# Reading the interface between a minibinder and a DUF3574 protein

The target is a DUF3574 domain-containing protein from Bacillota, and the sequence here may be just one domain of it. Its binding site is mostly helical and mixes hydrophobic, polar and charged side chains.

Target sequence: MAYTGWLRERKRGKRSMYETKIYVGLNDSETMTQHFSTEKYVSILKNVCYSYHVAFSFSVVQGGYFHEDGQYTQENTLVLILIDTDKDIVNEIAKDLCVFFHQESVLITEDEIRAYYVNERL

Starting minibinder, 91 residues: NPALDPVIKDQKEVIKELWRLLMKLLSLSGDTHDELYLMLARTVRIWRRTKMLAARGGSKEDGEEIAALIKEFYELAAELKRRIQEALAAV

Modelled complex:
């Protein structure tokens, strides 16, 4: 009885982890232009993450999209990468980014991942 | 509570003005002004909580919290604006 319970718990010790990406464009939603340097927006992104005490990484990428009238727009985009971060915290971060980056919305993608750390202590 | 819609809309406009002023300061200054940024973040979070409480339909306790949040918002916003304008004048 106790031995089989230990085995079931060990097999369930693995838990699903998620990688969350938040895409925030740097063009203002009203003017359709980028008002500040990319470096200033990176500083804003970092401060948002610091205020939630989350581990994060990010990249700067080029985004492009077509408007309904067929007009193409290219803009700088920050991709915020959050590993194993609570969904409520992810949502609060995304809401803050909408406000501070003056965006109507931000895109969130979520992928289930397998992740582990390797260490070598001296 | 639709009676709070004008206040919530006004708070949004105040945040937009503070955001533009802070971004102007950052464009002219070499300092990141992290304390001012954190004050702005706090004003946004107060506004968000006020909206949430207004939408969920009010207990008496909610109405008292909303009143306190509104007071805190405008006090914090006024101080933040003053500090940003002071920093802009020093640039």
């Amino acid at each position: 009885m106790a031995y089989t319970g230990w085995l079931r718990e060990r097999k369930r010790g693995k838990r699903s982890m998620y990688e969350t990406k938040i895409y925030v464009g740097l063009n203002d939603s009203e003017t359709m232009t980028q008002h500040f340097s990319t470096e200033k927006y990176v500083s804003i992104l970092k401060n948002v993450c610091y205020s939630y005490h989350v581990a994060f990484s990010f990249s700067v990428v080029q985004g492009g999209y077509f408007h309904e009238d067929g007009q193409y727009t290219q803009e700088n985009t920050l991709v915020l990468i959050l590993i194993d971060t609570d969904k409520d915290i992810v949502n609060e971060i995304a809401k803050d980014l909408c406000v501070f980056f003056h965006q109507e919305s931000v895109l969130i993608t979520e992928d289930e991942i397998r992740a582990y750390y390797v260490n070598e202590r001296l | 509570n639709p009676a709070l819609d004008p206040v919530i809309k006004d708070q949004k406009e105040v945040i937009k003005e503070l955001w533009r002023l802070l971004m102007k300061l950052l464009s002219l200054s070499g300092d990141t002004h992290d304390e001012l940024y954190l004050m702005l973040a706090r004003t946004v979070r107060i506004w968000r909580r006020t909206k949430m409480l207004a939408a969920r339909g009010g207990s008496k306790e909610d109405g008292e919290e909303i009143a306190a949040l509104i007071k805190e918002f405008y006090e914090l916003a006024a101080e933040l604006k003053r500090r940003i304008q002071e920093a802009l004048a020093a640039v």

On the target, the site includes a helical stretch from Lys40 to Tyr52, another from Glu92 to Phe100, and the loop residues Phe36 and His102. All the structures and binding outcomes below are computed predictions, not measurements.

Each trial mutates the reference, meaning the best design so far, and is compared with it. Mutations carry forward only when their variant becomes the reference.

## The binder's helices 1 and 2 and the loop between them

Trial 1. How would R20K change the binder's engagement with the target?

Result: Predicted engagement is about the same. The starting design has no reliable placement on the target, so there are no earlier contacts to compare. Lysine keeps the positive charge at this helix 1 position and makes no consistent contact with the target.

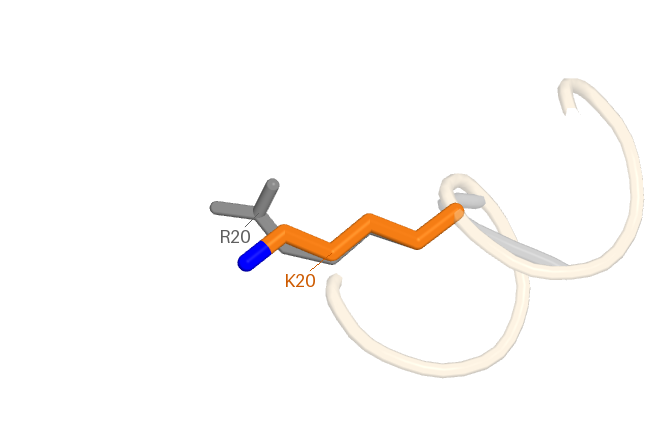
R20K, with the old binder laid onto the new pose, the old side chain gray and the new one orange; target residues are blue in close-ups, but none is near enough to draw here. Throughout, dashed lines are the polar contacts of just the one model drawn; the text counts only contacts that most of the models share.

Trial 2. Is the version with R20W and R45A a better binder than the reference?

Result: No, it is predicted to be a poorer one. Helix 1 trades an arginine for a bulky aromatic ring, and helix 2 trades one for a methyl group. Neither design docks convincingly, so contacts cannot explain the loss or assign it to either mutation.

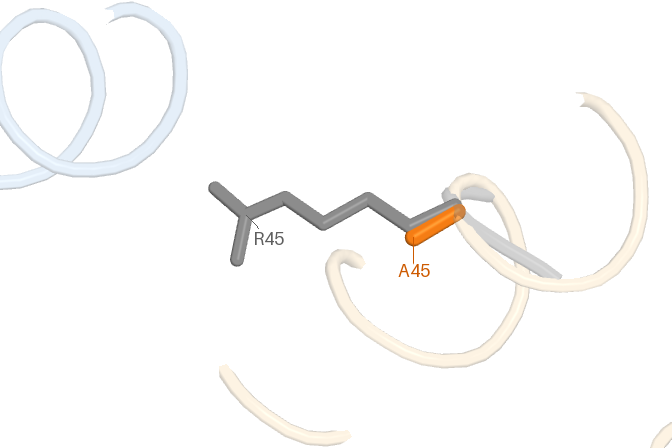
R45A, with the old binder laid onto the new pose and no target residue near enough to draw.

Trial 3. Is A41G something you would regret ordering?

Result: Not really; predicted binding is essentially unchanged. Glycine removes a methyl group from helix 2 and generally makes a helix more flexible, but the binder's placement is uncertain both before and after.

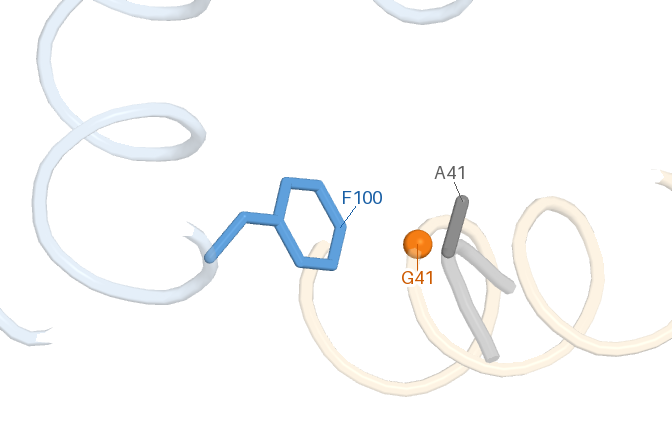
A41G, shown with the target's Phe100.

Trial 4. What happens to binding in the W19Y variant?

Result: It is expected to stay put. A smaller aromatic side chain replaces tryptophan on helix 1, and there is still no dependable pose from which to read contacts.

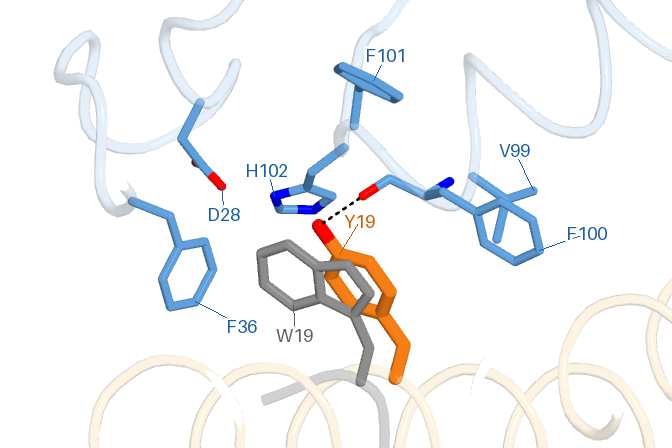
W19Y, with target residues including Phe36, Val99, Phe100 and His102.

Trial 5. How would L26Y and S29V together change engagement?

Result: They leave modelled engagement much as it is. Helix 1 gains an aromatic ring and the loop swaps a small polar side chain for a hydrophobic one, yet the binder's position remains unresolved.

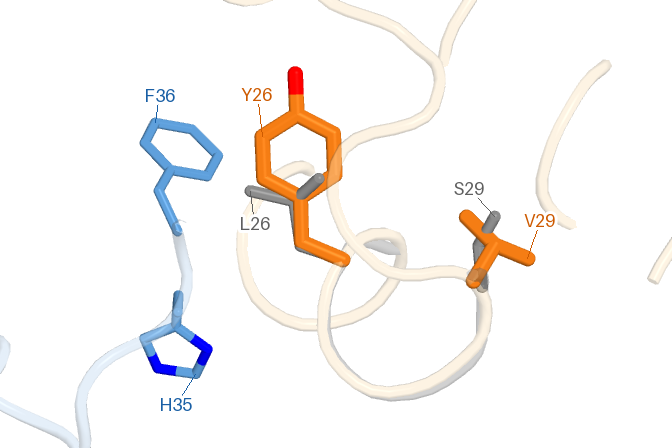
L26Y and S29V near the target's His35 and Phe36, with the old binder laid onto the new pose.

## Helix 2 and the target's helical surface

Trial 6. Does the version with D34G and V44L bind better than the reference?

Result: Yes, it is predicted to be the better binder, and it becomes the reference. With these helix 2 mutations, the model settles on a pose. The binder's Leu44 rests against the target's Val99 and Phe100, while Gly34 only grazes the target's Asn47. Leucine may reach that hydrophobic patch better than the shorter valine, and removing aspartate's charge may also help. Neither mutation is tested alone, so they share the credit.

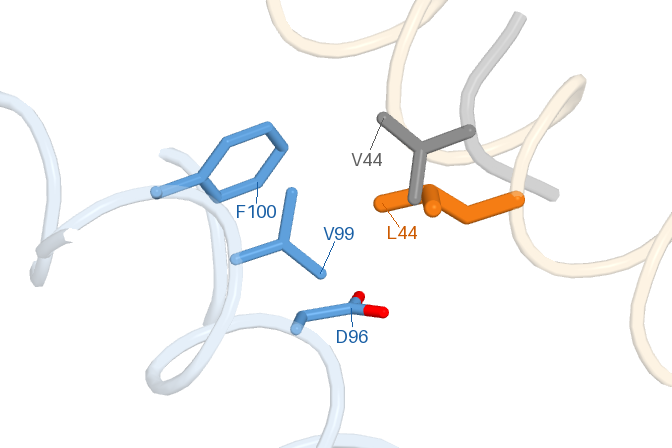
V44L, shown with the target's Asp96, Val99 and Phe100.

Trial 7. Would you regret ordering L40E?

Result: Probably; predicted binding gets worse. Leu40 on helix 2 lies against the target's Phe100, and with glutamate there the binder has no clear placement. A plausible reason is the cost of pulling a charged group out of water to sit beside a nonpolar ring.

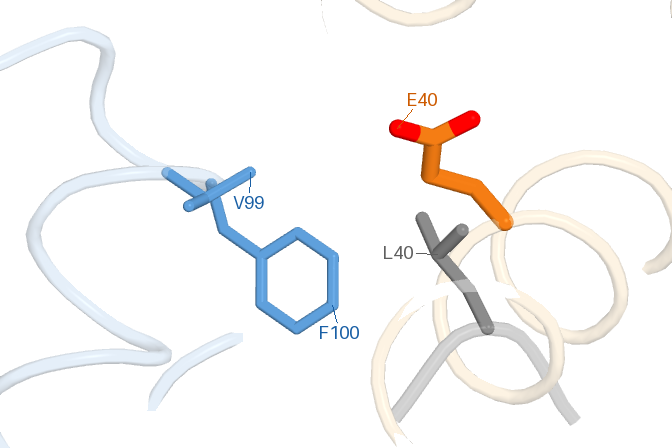
L40E, shown with the target's Val99 and Phe100.

Trial 8. What happens to binding with R45F?

Result: It is predicted to go down. Arg45 on helix 2 leans on the target's Tyr52 and hydrogen-bonds to it, whereas the variant has no trustworthy pose. Phenylalanine supplies bulk without a charge or a side-chain hydrogen-bond donor, which suggests that arginine's polar tip matters here.

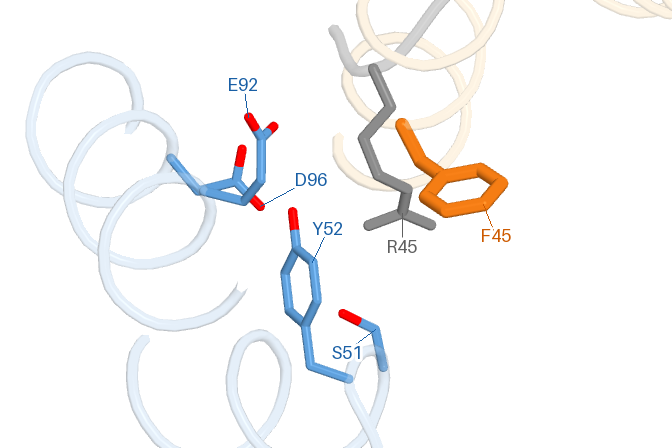
R45F, shown with the target's Ser51, Tyr52, Glu92 and Asp96.

Trial 9. How would Y37Q with R48E change engagement?

Result: The pair weakens predicted engagement. On helix 2 of the reference, Tyr37 nestles against the target's Ile44, Asn47 and Phe100. The binder's Arg48 forms salt bridges with the target's Glu92 and Asp96 and lies along Lys95. The variant cannot be placed reliably. Glutamine offers less hydrophobic surface, and glutamate would face like charges, so either or both could be responsible.

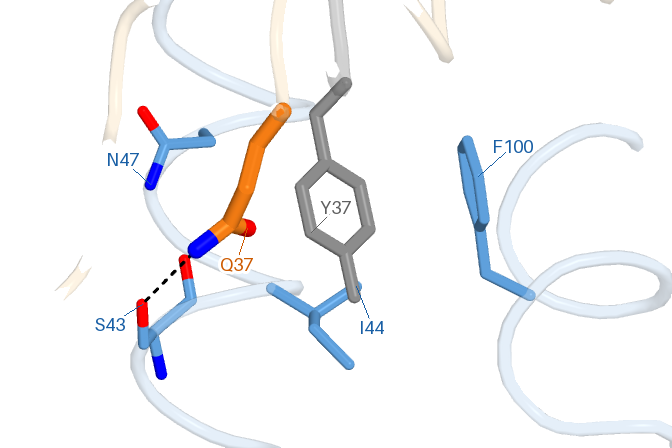
Y37Q, shown with the target's Ser43, Ile44, Asn47 and Phe100.

Trial 10. Is the version with L40Y and L44R a better binder than the reference?

Result: No, it is predicted to be far poorer. Between them, these helix 2 leucines cover the target's Val99 and Phe100, and replacing them leaves no convincing pose. Tyrosine may crowd the patch and arginine may bring an unwelcome charge to it, but their effects cannot be separated.

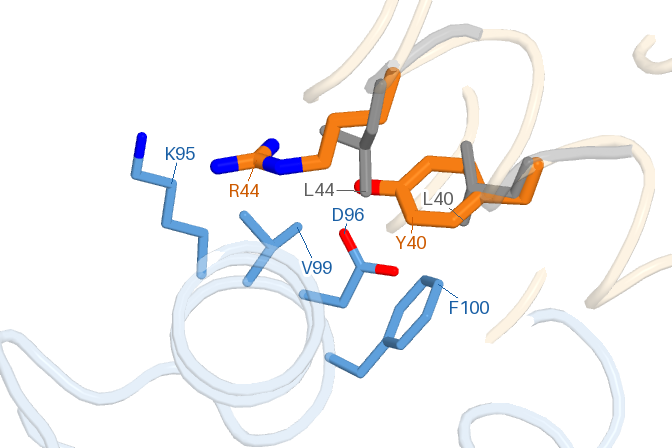
L44R and L40Y near the target's Lys95, Asp96, Val99 and Phe100, with the variant laid onto the earlier design's pose.

## The loop and the start of helix 2

Trial 11. Is L38M an order you would regret?

Result: No, it greatly improves predicted binding, and this variant becomes the reference. Leu38 on helix 2 contacts the target's Ser51, while Met38 reaches Asn47 and Tyr50 as well. Methionine's flexible, unbranched chain probably follows this surface more closely.

Elsewhere, the binder's Thr32 gains a hydrogen bond to the target's Ser43, and its Arg48 gains one to the target's Tyr52. The binder's Tyr37 loses touch with Asn47.

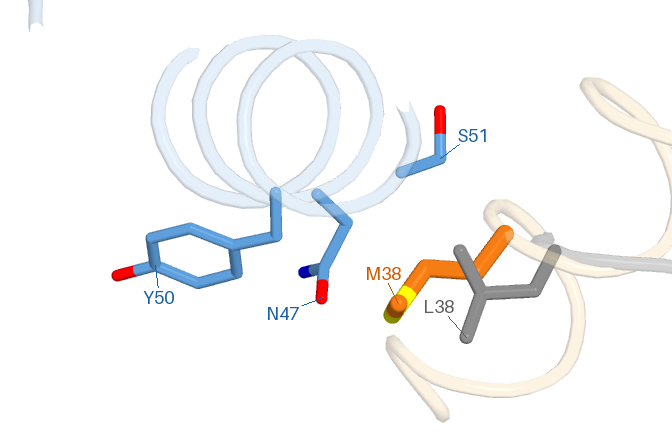
L38M, shown with the target's Asn47, Tyr50 and Ser51.

Trial 12. What happens to binding in the T32H variant?

Result: It is predicted to fall sharply. Thr32, in the binder's loop, touches and hydrogen-bonds to the target's Ser43. Histidine spreads across the target's Glu39, Lys40 and Ser43 without making that bond.

Farther away, the binder's Trp19 loses its hydrogen bond to the backbone of the target's Phe100, and its Met38 and Leu44 lose contact with the target's Tyr50 and Asp96, respectively. The larger ring may nudge the whole binder out of position, even as it touches more residues locally.

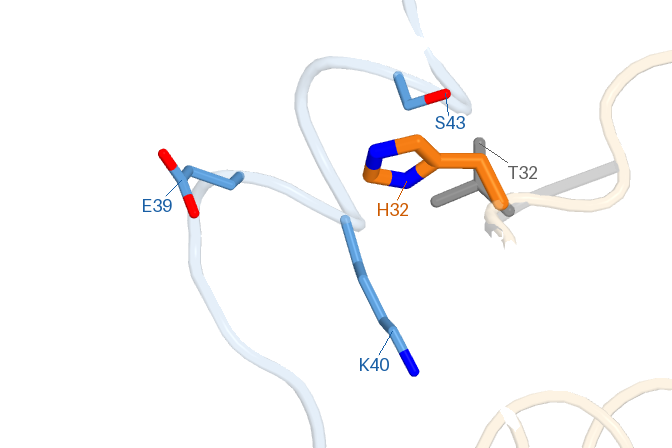
T32H, shown with the target's Glu39, Lys40 and Ser43.

Trial 13. How would Y37K and M38R change engagement?

Result: They severely weaken modelled engagement. On helix 2, Tyr37 meets the target's Ile44 and Phe100, and Met38 meets its Asn47, Tyr50 and Ser51. The variant has no settled pose. Adjacent positive charges probably suit this uncharged surface poorly, although neither mutation can be blamed alone.

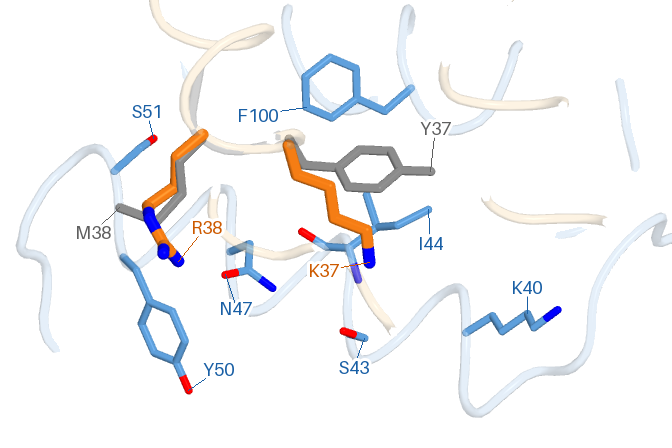
Y37K and M38R, with the variant laid onto the earlier design's pose, near target residues including Ile44, Asn47, Tyr50 and Phe100.

Trial 14. Is the Y37I version a better binder than the reference?

Result: Yes, it is predicted to bind better, and it takes over as the reference. Ile37 keeps tyrosine's contacts with the target's Ile44 and Phe100 and adds Asn47. A compact, wholly nonpolar side chain seems to fit this spot better.

The binder's Leu26 also shifts its packing from the target's Lys40 to Ile44. The gain comes even though the binder's Leu44 parts from Phe100 and its Thr32 no longer hydrogen-bonds to Ser43, so losing that bond is unlikely to be the whole explanation for T32H.

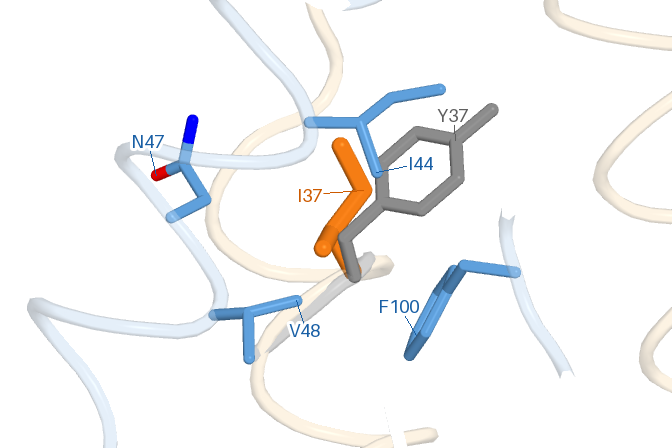
Y37I, shown with the target's Ile44, Asn47, Val48 and Phe100.

## Helix 1 and the surface around the target's Phe36 and Phe100

Trial 15. Would you regret ordering L22P?

Result: Probably; predicted binding gets far worse. Leu22 only brushes the target's Phe100, and Pro22 makes no lasting contact. The binder also loses hydrogen bonds from Trp19 to the backbone of the target's Phe100 and from Arg45 to the target's Ser51. Proline lacks the backbone NH that a helix relies on, so distortion of helix 1 is a likelier cause than the small lost contact.

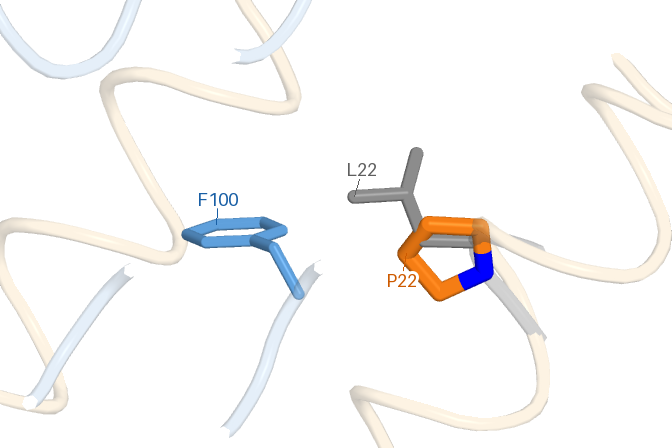
L22P, shown with the target's Phe100.

Trial 16. What happens to binding when W19Y is made in the current reference?

Result: It is expected to stay about level, as in the starting design. Trp19 hydrogen-bonds to the target's backbone at Val99 and Phe100 and sits against Val99 and His102. Tyr19 gives up those bonds but lies against Val99 and Phe100, which may compensate.

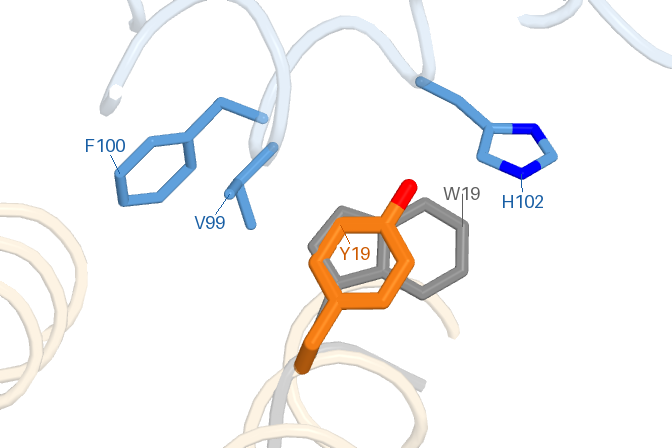
W19Y, shown with the target's Val99, Phe100 and His102.

Trial 17. How would W19V change engagement?

Result: Computed engagement is roughly unchanged. Valine makes none of tryptophan's hydrogen bonds to the target and merely skims Val99. Meanwhile, the target's Phe100 gains contact with the binder's Met23 and loses it with Ala41. Together with W19Y, this suggests that position 19 contributes less than its contacts imply.

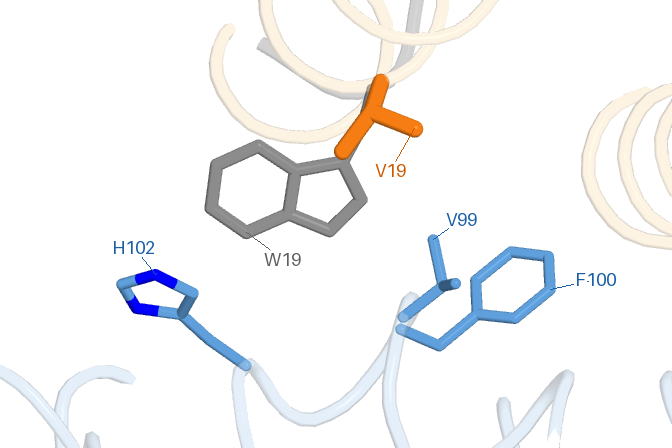
W19V, shown with the target's Val99, Phe100 and His102.

Trial 18. Does the L26Q version bind better than the reference?

Result: No, they are predicted to be on par, and the reference stays. Leu26 on helix 1 touches the target's Phe36 and Ile44, and its backbone hydrogen-bonds to the target's Lys40. Glutamine keeps the Phe36 contact and the backbone bond, while trading Ile44 for packing and a side-chain hydrogen bond with Lys40. The polar gain may offset the hydrophobic loss.

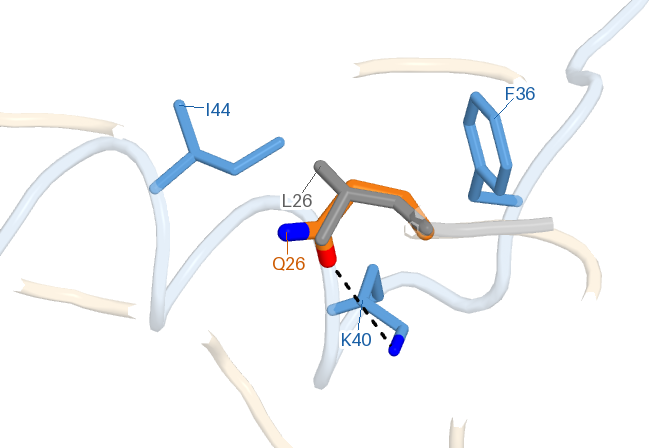
L26Q, shown with the target's Phe36, Lys40 and Ile44.

## The whole interface

The best design overall is the one from trial 14, carrying D34G, Y37I, L38M and V44L. It is predicted to bind far better than the start, with a confidently modelled interface.

Final sequence: NPALDPVIKDQKEVIKELWRLLMKLLSLSGDTHGELIMMLARTLRIWRRTKMLAARGGSKEDGEEIAALIKEFYELAAELKRRIQEALAAV

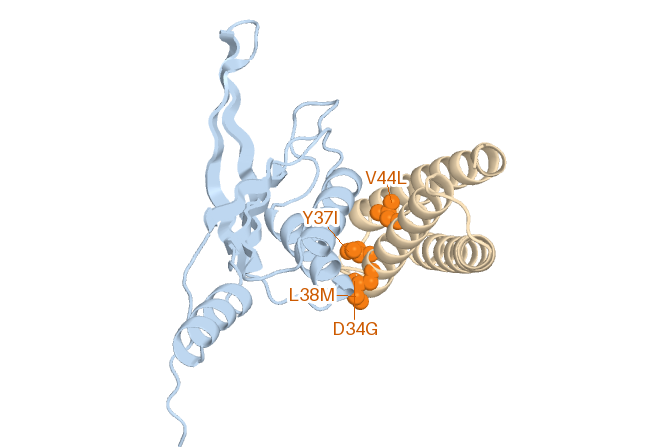
The final complex, with the target pale blue, the binder pale orange and the side chains that differ from the start as orange spheres.

The predictions favor a binder whose helix 2 carries the interface with a hydrophobic face. That means compact Ile37 against the target's Ile44, Asn47 and Phe100, and flexible Met38 across its Asn47, Tyr50 and Ser51. The binder's Leu40 and Ala41 cover Phe100, and its Leu44 meets the target's Asp96 and Val99, though the gain from Leu44 is seen only alongside Gly34.

Beside that face, the predictions favor keeping long, positively charged hydrogen-bond donors: Arg45 for the target's Ser51 and Tyr52, and Arg48 for its acidic Glu92 and Asp96. Helix 1, which reaches the target's Phe36 and Val99, appears more forgiving, accepting tyrosine or valine at position 19 and glutamine at 26.

The models argue against proline at binder position 22, histidine at 32, glutamate at 40 and phenylalanine at 45. On the less direct evidence of paired mutations, they also discourage charges at 37, 38 and 44 and a reversed charge at 48.